The starting design is a 93-residue helical minibinder against a Nitrosopumilus output domain-containing protein. It sits with its second and third helices across the target's helices and N-terminal loop. All structures and binding changes here are computed, not measured.

Target: MDEYKIKNLNADETYRELVATVIEHVLLGISVDSLEIVNKKLKEDHSITTSEIFDHPESLKSVLISLYGNSYDSILNKIKNIFDTSISQNSISDFVSVLER

Starting binder: MRERLIREARRALEAVERYVEERDYRNLKIYLYKVVIYLILLHGFSGSREVLELFAALRAYIEKFVGKERVSREEEEEFRRYIRRLREIVDAL

A model of the two together, with the target as the first chain:
């Protein structure tokens, strides 16, 4: 397995990696353990990995509400702020709209 | 706003480089994400493909280091080469 080598990404893979990176960054900002906790819950409850989040915004929403309750809105605002600054794409807007309700 | 993002990217990268030398892989991971986010914000989606490709490789190495897996001399040299590439990208801002 040469997973440690730089690998070319096509446009679709780039969007997926970008969204995953933003989410993971925001979670690490909550606490050092938050990313691992969320990944575990996504796998346990929804059988998905963090790399698949882009395809499953409702699963991410469900897990974040379950783990963070009243703090969900704050997490969502941090995610939106990053996407609003530099990333304007319909598929990302659709992803964010699911997180909003 | 661009100038502040550049300063923050450089500061985060300096932290990454320190944590590499200290072998503090938990903080390394946090600050590596910060560098990448600042680069995404500066380059936009269309300019971020190379950064994301490099980041995926760096993240794989960090997970190996956190997992305490045996790391060969060649792997460590490659990891440092990737960090140097990240430095080149940040210096070009």
């Amino acid at each position: 397995m040469d997973e440690y080598k730089i690998k070319n990404l096509n446009a679709d893979e780039t969007y997926r990696e970008l969204v995953a990176t933003v989410i993971e960054h925001v979670l690490l900002g909550i606490s050092v353990d938050s990313l691992e906790i969320v990944n575990k819950k996504l796998k346990e409850d929804h059988s998905i990995t963090t790399s698949e989040i882009f395809d499953h915004p409702e699963s991410l929403k469900s897990v974040l509400i379950s783990l963070y309750g009243n703090s969900y809105d704050s997490i969502l605002n941090k995610i939106k702020n990053i996407f609003d600054t530099s990333i304007s794409q319909n598929s990302i807007s659709d992803f964010v709209s699911v997180l909003e309700r | 706003m661009r100038e502040r993002l550049i300063r923050e990217a450089r500061r985060a990268l300096e932290a990454v480089e320190r944590y590499v030398e200290e072998r503090d892989y938990r903080n390394l991971k946090i600050y590596l994400y910060k560098v990448v986010i600042y680069l995404i914000l500066l380059h936009g989606f269309s300019g971020s493909r190379e950064v994301l490709e490099l980041f995926a490789a760096l993240r794989a190495y960090i997970e190996k280091f956190v997992g305490k897996e045996r790391v060969s001399r060649e792997e460590e040299e490659e990891f440092r080469r990737y960090i140097r590439r990240l430095r080149e990208i940040v210096d070009a801002l």

Binder helix 2 lays Y33, I37 and I40 along target L18, T21, V22 and H25. Helix 3 runs from F45, beside target Y15, to Y61 and K64, beside target Y4. This design is the current lead, and each variant builds on whichever design leads at the time.

## Variant 1: L41Q

Binder L41, in helix 2, touches target I82 and T85 and has a backbone hydrogen bond with S86. According to the structural model, L41Q increases binding, so it is carried forward.

Glutamine keeps the hydrogen bond and gives up the packing. The contacts don't explain the gain, though a polar side chain may be more comfortable beside threonine and serine.

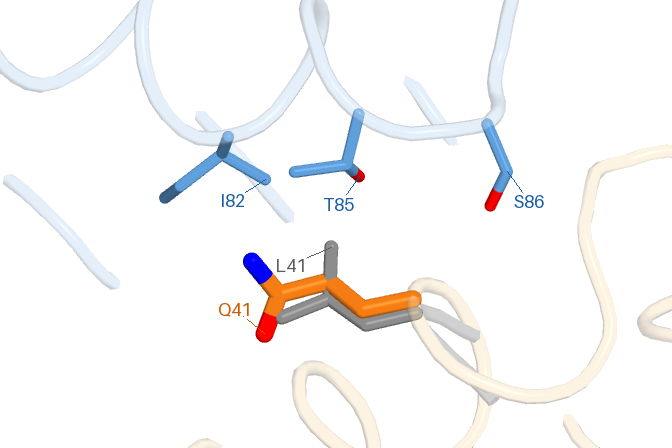
L41Q beside target I82, T85 and S86, with the old side chain gray, the new one orange and target residues blue. Each close-up shows one of several predicted models, with close polar atoms joined by dashes; some don't hold up in repeat predictions, and the text doesn't count them.

## Variant 2: E53H/R59K

In binder helix 3, E53 lies along target K7, N8 and L9, hydrogen-bonding to the L9 backbone, while R59 pairs with target E17. E53H/R59K is worth a look, because it impairs predicted binding relative to the current lead.

H53 finds no lasting contact, and K59 switches to target E24. Losing the grip on the loop is a plausible cause, but either change could contribute.

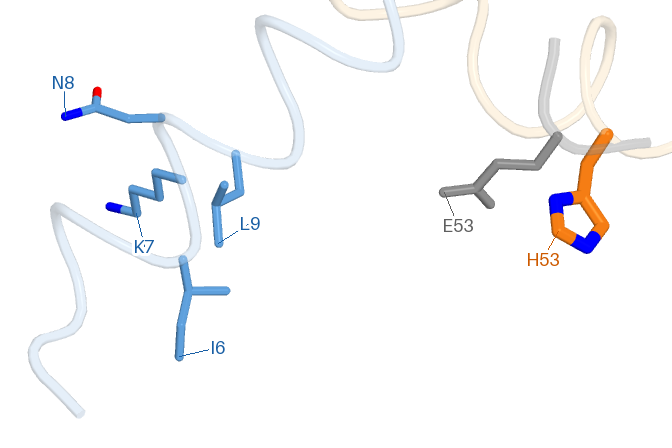
E53H beside target I6, K7, N8 and L9.

## Variant 3: L52M/F55Y

Also in helix 3, binder L52 rests against target E17 and L18, and binder F55 against target T21. For L52M/F55Y, the computed binding call is greatly weakened relative to the current lead.

The variant can't be placed reliably, so there are no new contacts to read. A longer chain and an added hydroxyl may be too much for a close fit, but I can't divide the blame.

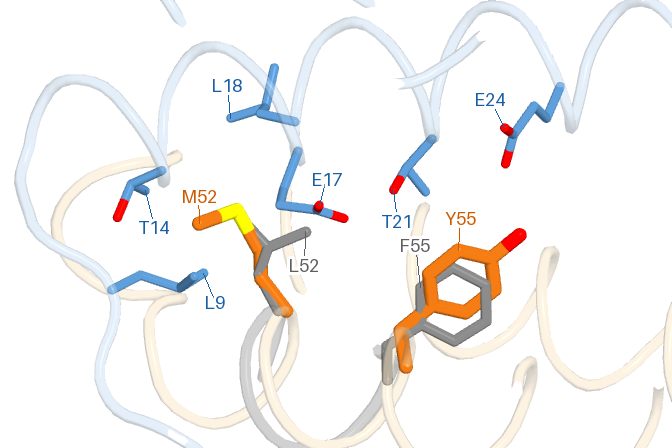
L52M/F55Y laid onto the earlier design's pose, near target E17, L18 and T21.

## Variant 4: E53F

E53F puts an aromatic ring where the binder's glutamate holds the target L9 backbone. With this change, the target is predicted to find the binder a far looser partner.

F53 touches target I6 instead of K7 through L9, and binder A57, A60 and Y61 lose contacts with target I6 or Y4. The ring can't replace the carboxylate's hydrogen bond, which probably helps position the whole loop. Histidine lost that bond too.

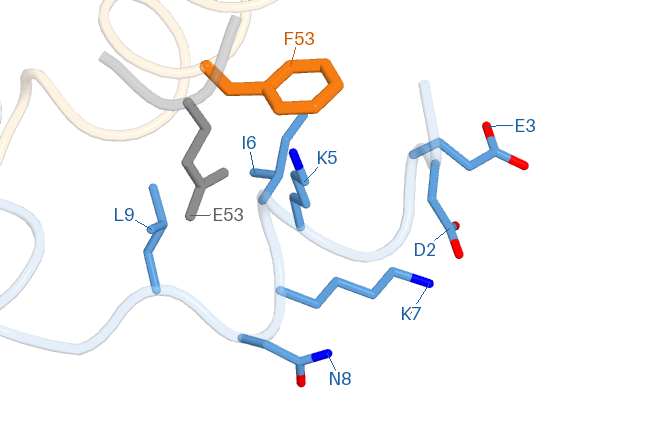
E53F beside the target loop, including I6, K7, N8 and L9.

## Variant 5: Y61F

Binder Y61, in helix 3, leans on target Y4, and Y61F removes only its hydroxyl. I'd call this neutral for predicted binding, and the current lead stays.

F61 still meets target Y4, suggesting that the ring is enough. Binder E78 loses its hold on target K5 at no evident cost.

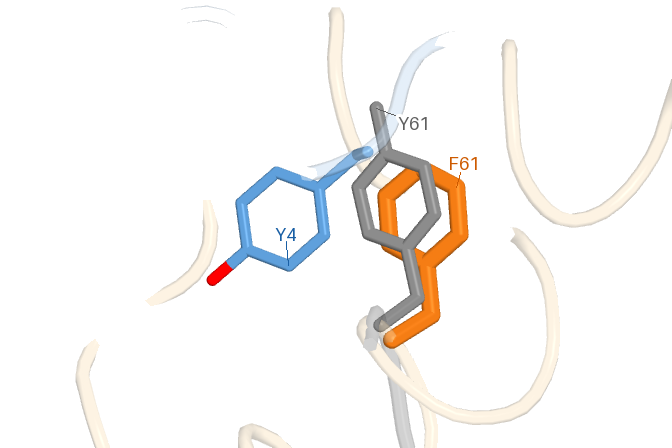
Y61F next to target Y4.

## Variant 6: K29R/E63R

Binder K29, in helix 2, touches target L28, while binder E63, in helix 3, has no regular partner. When you put K29R/E63R into the binder, predicted affinity rises. Both changes join L41Q in the current lead.

R29 keeps target L28 and adds a hydrogen bond to the V32 backbone and a salt bridge with E36. R63 pairs with target E24 and hydrogen-bonds to S51, and binder R59 gains a bond to target T21. Arginine's reach and positive charge probably suit this acidic surface, although neither change is tested alone.

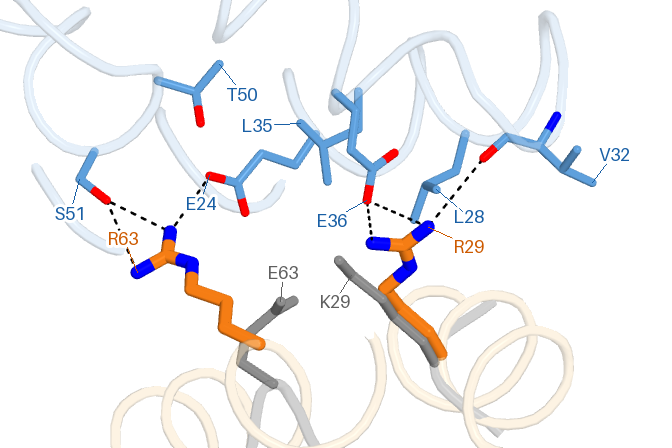
K29R/E63R with target E24, L28, V32, E36 and S51.

## Variant 7: L52F

L52F enlarges the binder leucine that sits against target E17 and L18. According to the structural model, it decreases binding compared with the current lead.

The ring additionally reaches target T14, but binder R59 loses its bond to target T21, and binder R63 its bridge to target E24. The extra bulk may nudge helix 3 out of position.

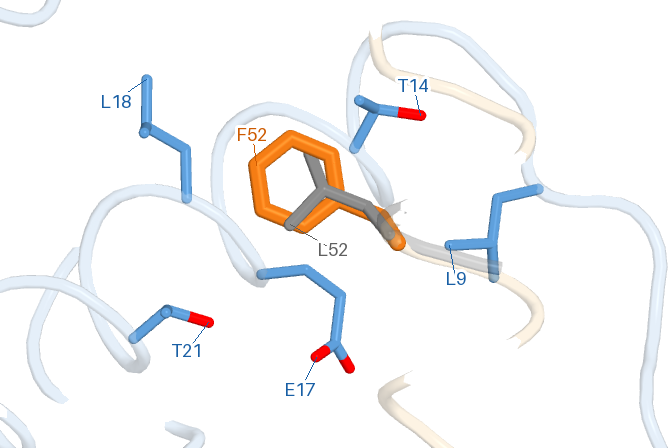
L52F among target T14, E17, L18 and T21.

## Variant 8: L52F/A56S

Here the same replacement of binder L52, beside target E17 and L18, comes with serine at binder A56, which grazes target E3 and E17. L52F/A56S deserves a look, because it impairs modelled binding.

F52 again reaches target T14, and S56 only brushes the surface. Binder I37 and R59 both lose target T21, so serine apparently doesn't relieve the suspected crowding.

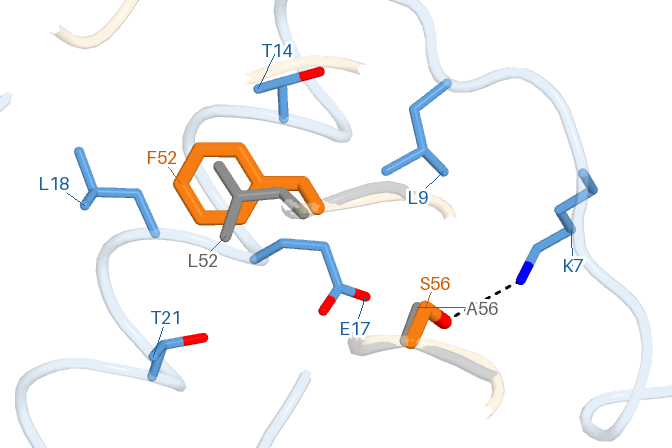
L52F/A56S near target K7, T14, E17 and L18.

## Variant 9: R26Y/L52F

Binder R26, in helix 2, forms a salt bridge with target D33, well away from binder L52 at target E17 and L18. For R26Y/L52F, the predicted binding call is weakened relative to the current lead.

Y26 settles against target V32, and F52 adds target T14. Binder I37 and R59 again let go of target T21, which points toward the phenylalanine.

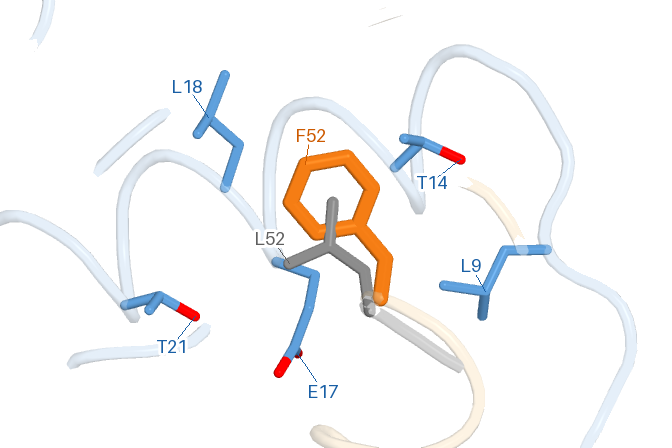
The L52F change of this pair, with target T14, E17, L18 and T21.

## Variant 10: R26Y

R26Y alone replaces the binder arginine paired with target D33. If it is engineered in, the target is expected to find an essentially unchanged partner, so it isn't kept.

Tyrosine's contact with target V32 may make up for the salt bridge, or the bridge may simply matter little. Either way, L52F is the likely cost in the previous pair.

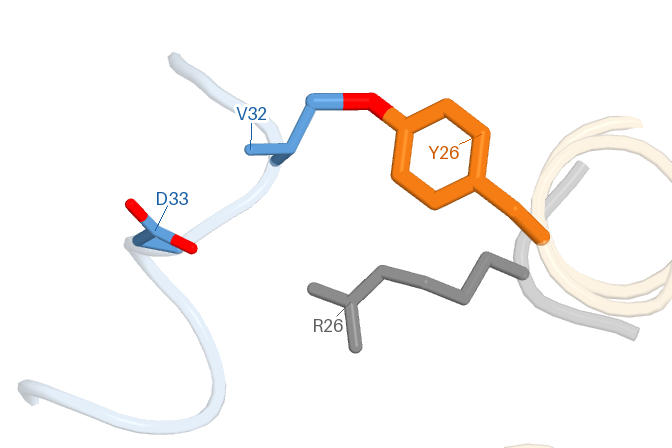
R26Y beside target V32 and D33.

## Variant 11: A56S

A56S adds a hydroxyl to a binder alanine in helix 3 that skims target E3 and E17. I'd call it neutral for computed binding, and the current lead stands.

Serine skims the same residues. It seems small enough to fit without finding anything useful to do.

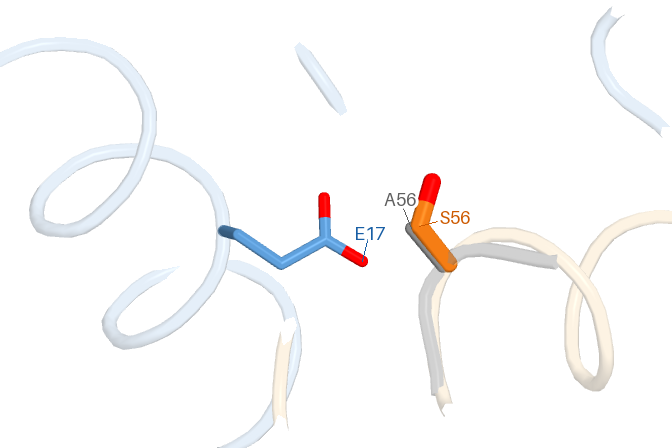
A56S near target E17.

## Variant 12: F45G/L52F

Binder F45 spreads over target T14, Y15, L18, I87 and Q89, and binder L52 covers target E17 and L18. When you put F45G/L52F in, predicted affinity falls.

G45 makes only glancing contact, F52 extends to target T14 and T21, and binder R63 loses target E24 and S51. Removing one ring apparently doesn't make room for the other.

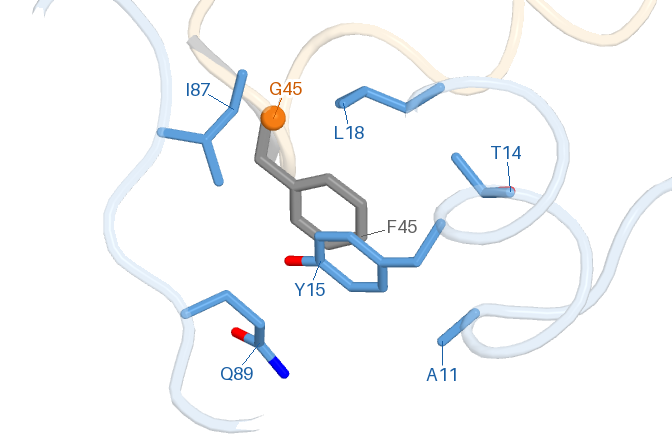
The F45G change of this pair, with target T14, Y15, L18, I87 and Q89.

## Variant 13: A57H/E78Q

Binder A57, in helix 3, nestles against target I6, and binder E78, in helix 4, pairs with target K5. According to the structural model, A57H/E78Q decreases binding.

Neither new residue holds the target, and binder L54 and A60 lose their contacts with its loop. I suspect histidine crowds a space that suits alanine, though the lost charge could contribute.

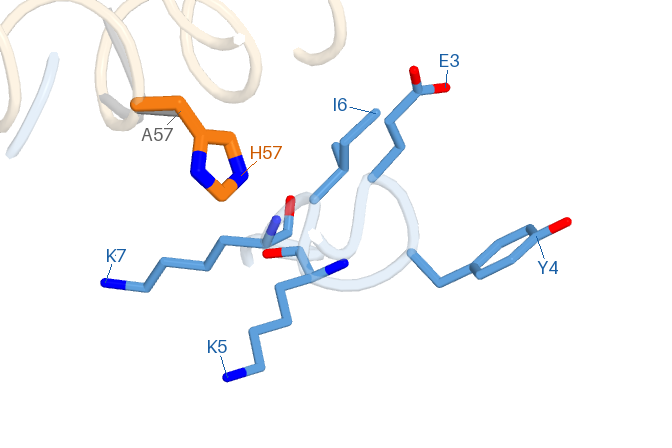
A57H beside target E3, Y4, K5, I6 and K7.

## Variant 14: F45G

F45G alone removes the binder ring lying over target T14, Y15, L18, I87 and Q89. It is worth a look, because it hardly moves predicted binding. The current lead keeps F45.

Glycine is only faintly in touch with the target, and the contacts don't explain why that costs so little. The result does suggest that L52F drives the loss in F45G/L52F.

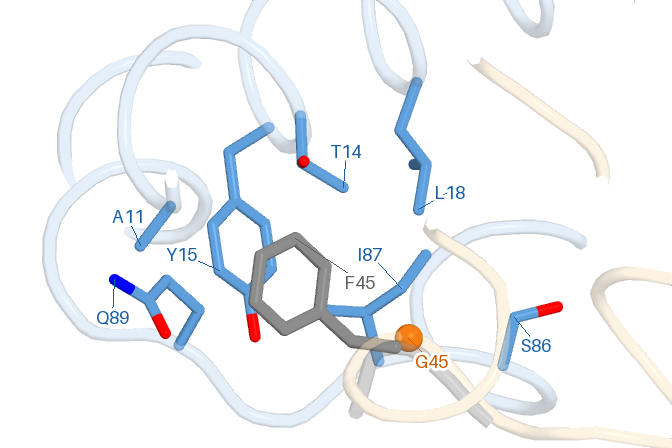
F45G facing target T14, Y15, L18, S86, I87 and Q89.

## Variant 15: I37Q/K64D

Binder I37, in helix 2, sits among target T21, V22, H25 and I82, while binder K64 lies against target Y4. For I37Q/K64D, the predicted binding call is sharply weakened relative to the current lead.

No trustworthy arrangement of the complex emerges. Burying an amide in a largely nonpolar site could be responsible, as could bringing another negative charge toward an acidic target.

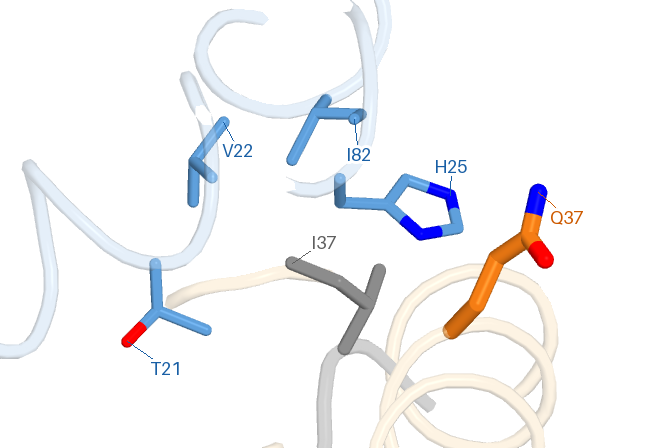
I37Q with target T21, V22, H25 and I82.

## Variant 16: R26Y/A56S

R26Y/A56S changes both the binder's partner for target D33 and its alanine near target E3 and E17. The target is predicted to find this much the same partner as the current lead, which stays.

Y26 now has no stable contact, and S56 remains marginal. Since nothing replaces the bridge to target D33, it probably contributes little.

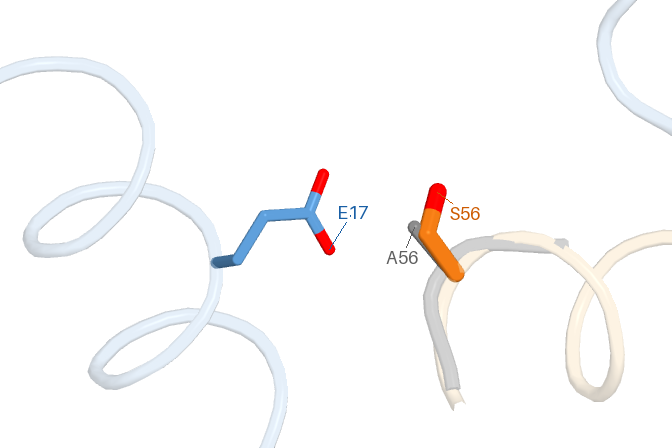
The A56S change of this pair, near target E17.

## Variant 17: G67R

Binder G67, late in helix 3, makes no consistent contact with the target. I'd call G67R neutral for predicted binding, and it isn't adopted.

Arginine finds no partner either, so added positive charge seems of little use this far out. Binder R63 loses target E24 and S51 without a clear penalty, a reason not to overvalue those particular bonds.

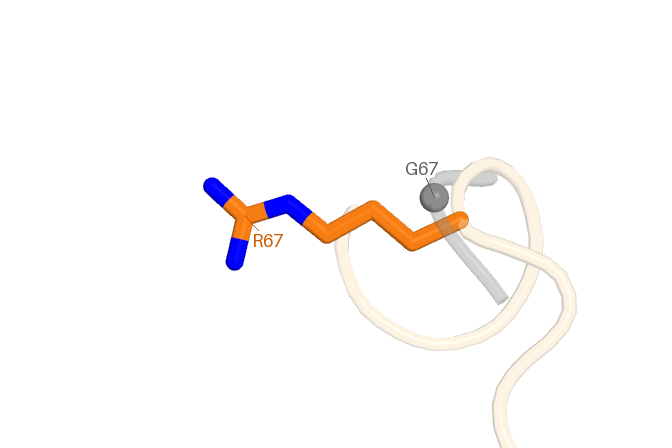
G67R, with no target residue close enough to draw.

## The resulting design

The best design overall is L41Q/K29R/E63R. It is predicted to bind far better than the start, and its interface is modelled with confidence.

Final binder: MRERLIREARRALEAVERYVEERDYRNLRIYLYKVVIYLIQLHGFSGSREVLELFAALRAYIRKFVGKERVSREEEEEFRRYIRRLREIVDAL

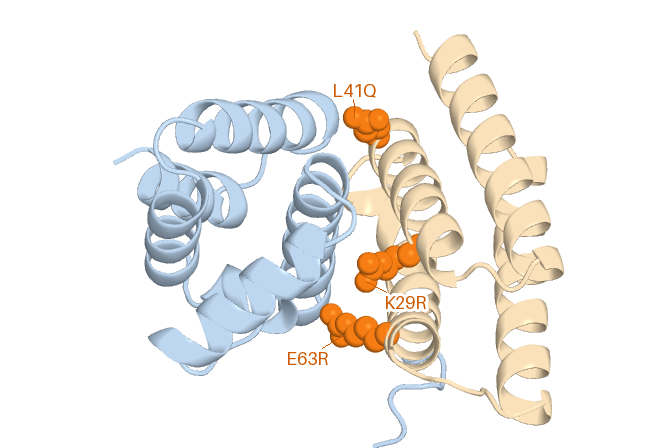
The final complex, with the target pale blue, the binder pale orange and the L41Q, K29R and E63R side chains as orange spheres.

The predictions favor a closely fitted nonpolar center, with binder Y33, I37, I40, L52 and F55 against the target helix running through L18, T21 and H25. The evidence is clearest for leucine at 52, since every variant with phenylalanine there fares worse. Support for keeping I37 and F55 comes only from paired changes, and Y33 and I40 are untested.

Along the target's N-terminal loop, they favor glutamate at binder position 53 to hold the backbone, probably a small residue at 57, and either tyrosine or phenylalanine at 61. Around the rim, they favor glutamine at 41, which hydrogen-bonds to target T85 in the final model, and the arginines at 29 and 63, taken together, facing target E36 and E24.

Binder positions 26, 45, 56 and 67 tolerate the changes tried without gaining from them. For predicted binding, avoid extra bulk at 52 and the loss of glutamate at 53, and be wary of a large residue at 57 or a polar one at 37.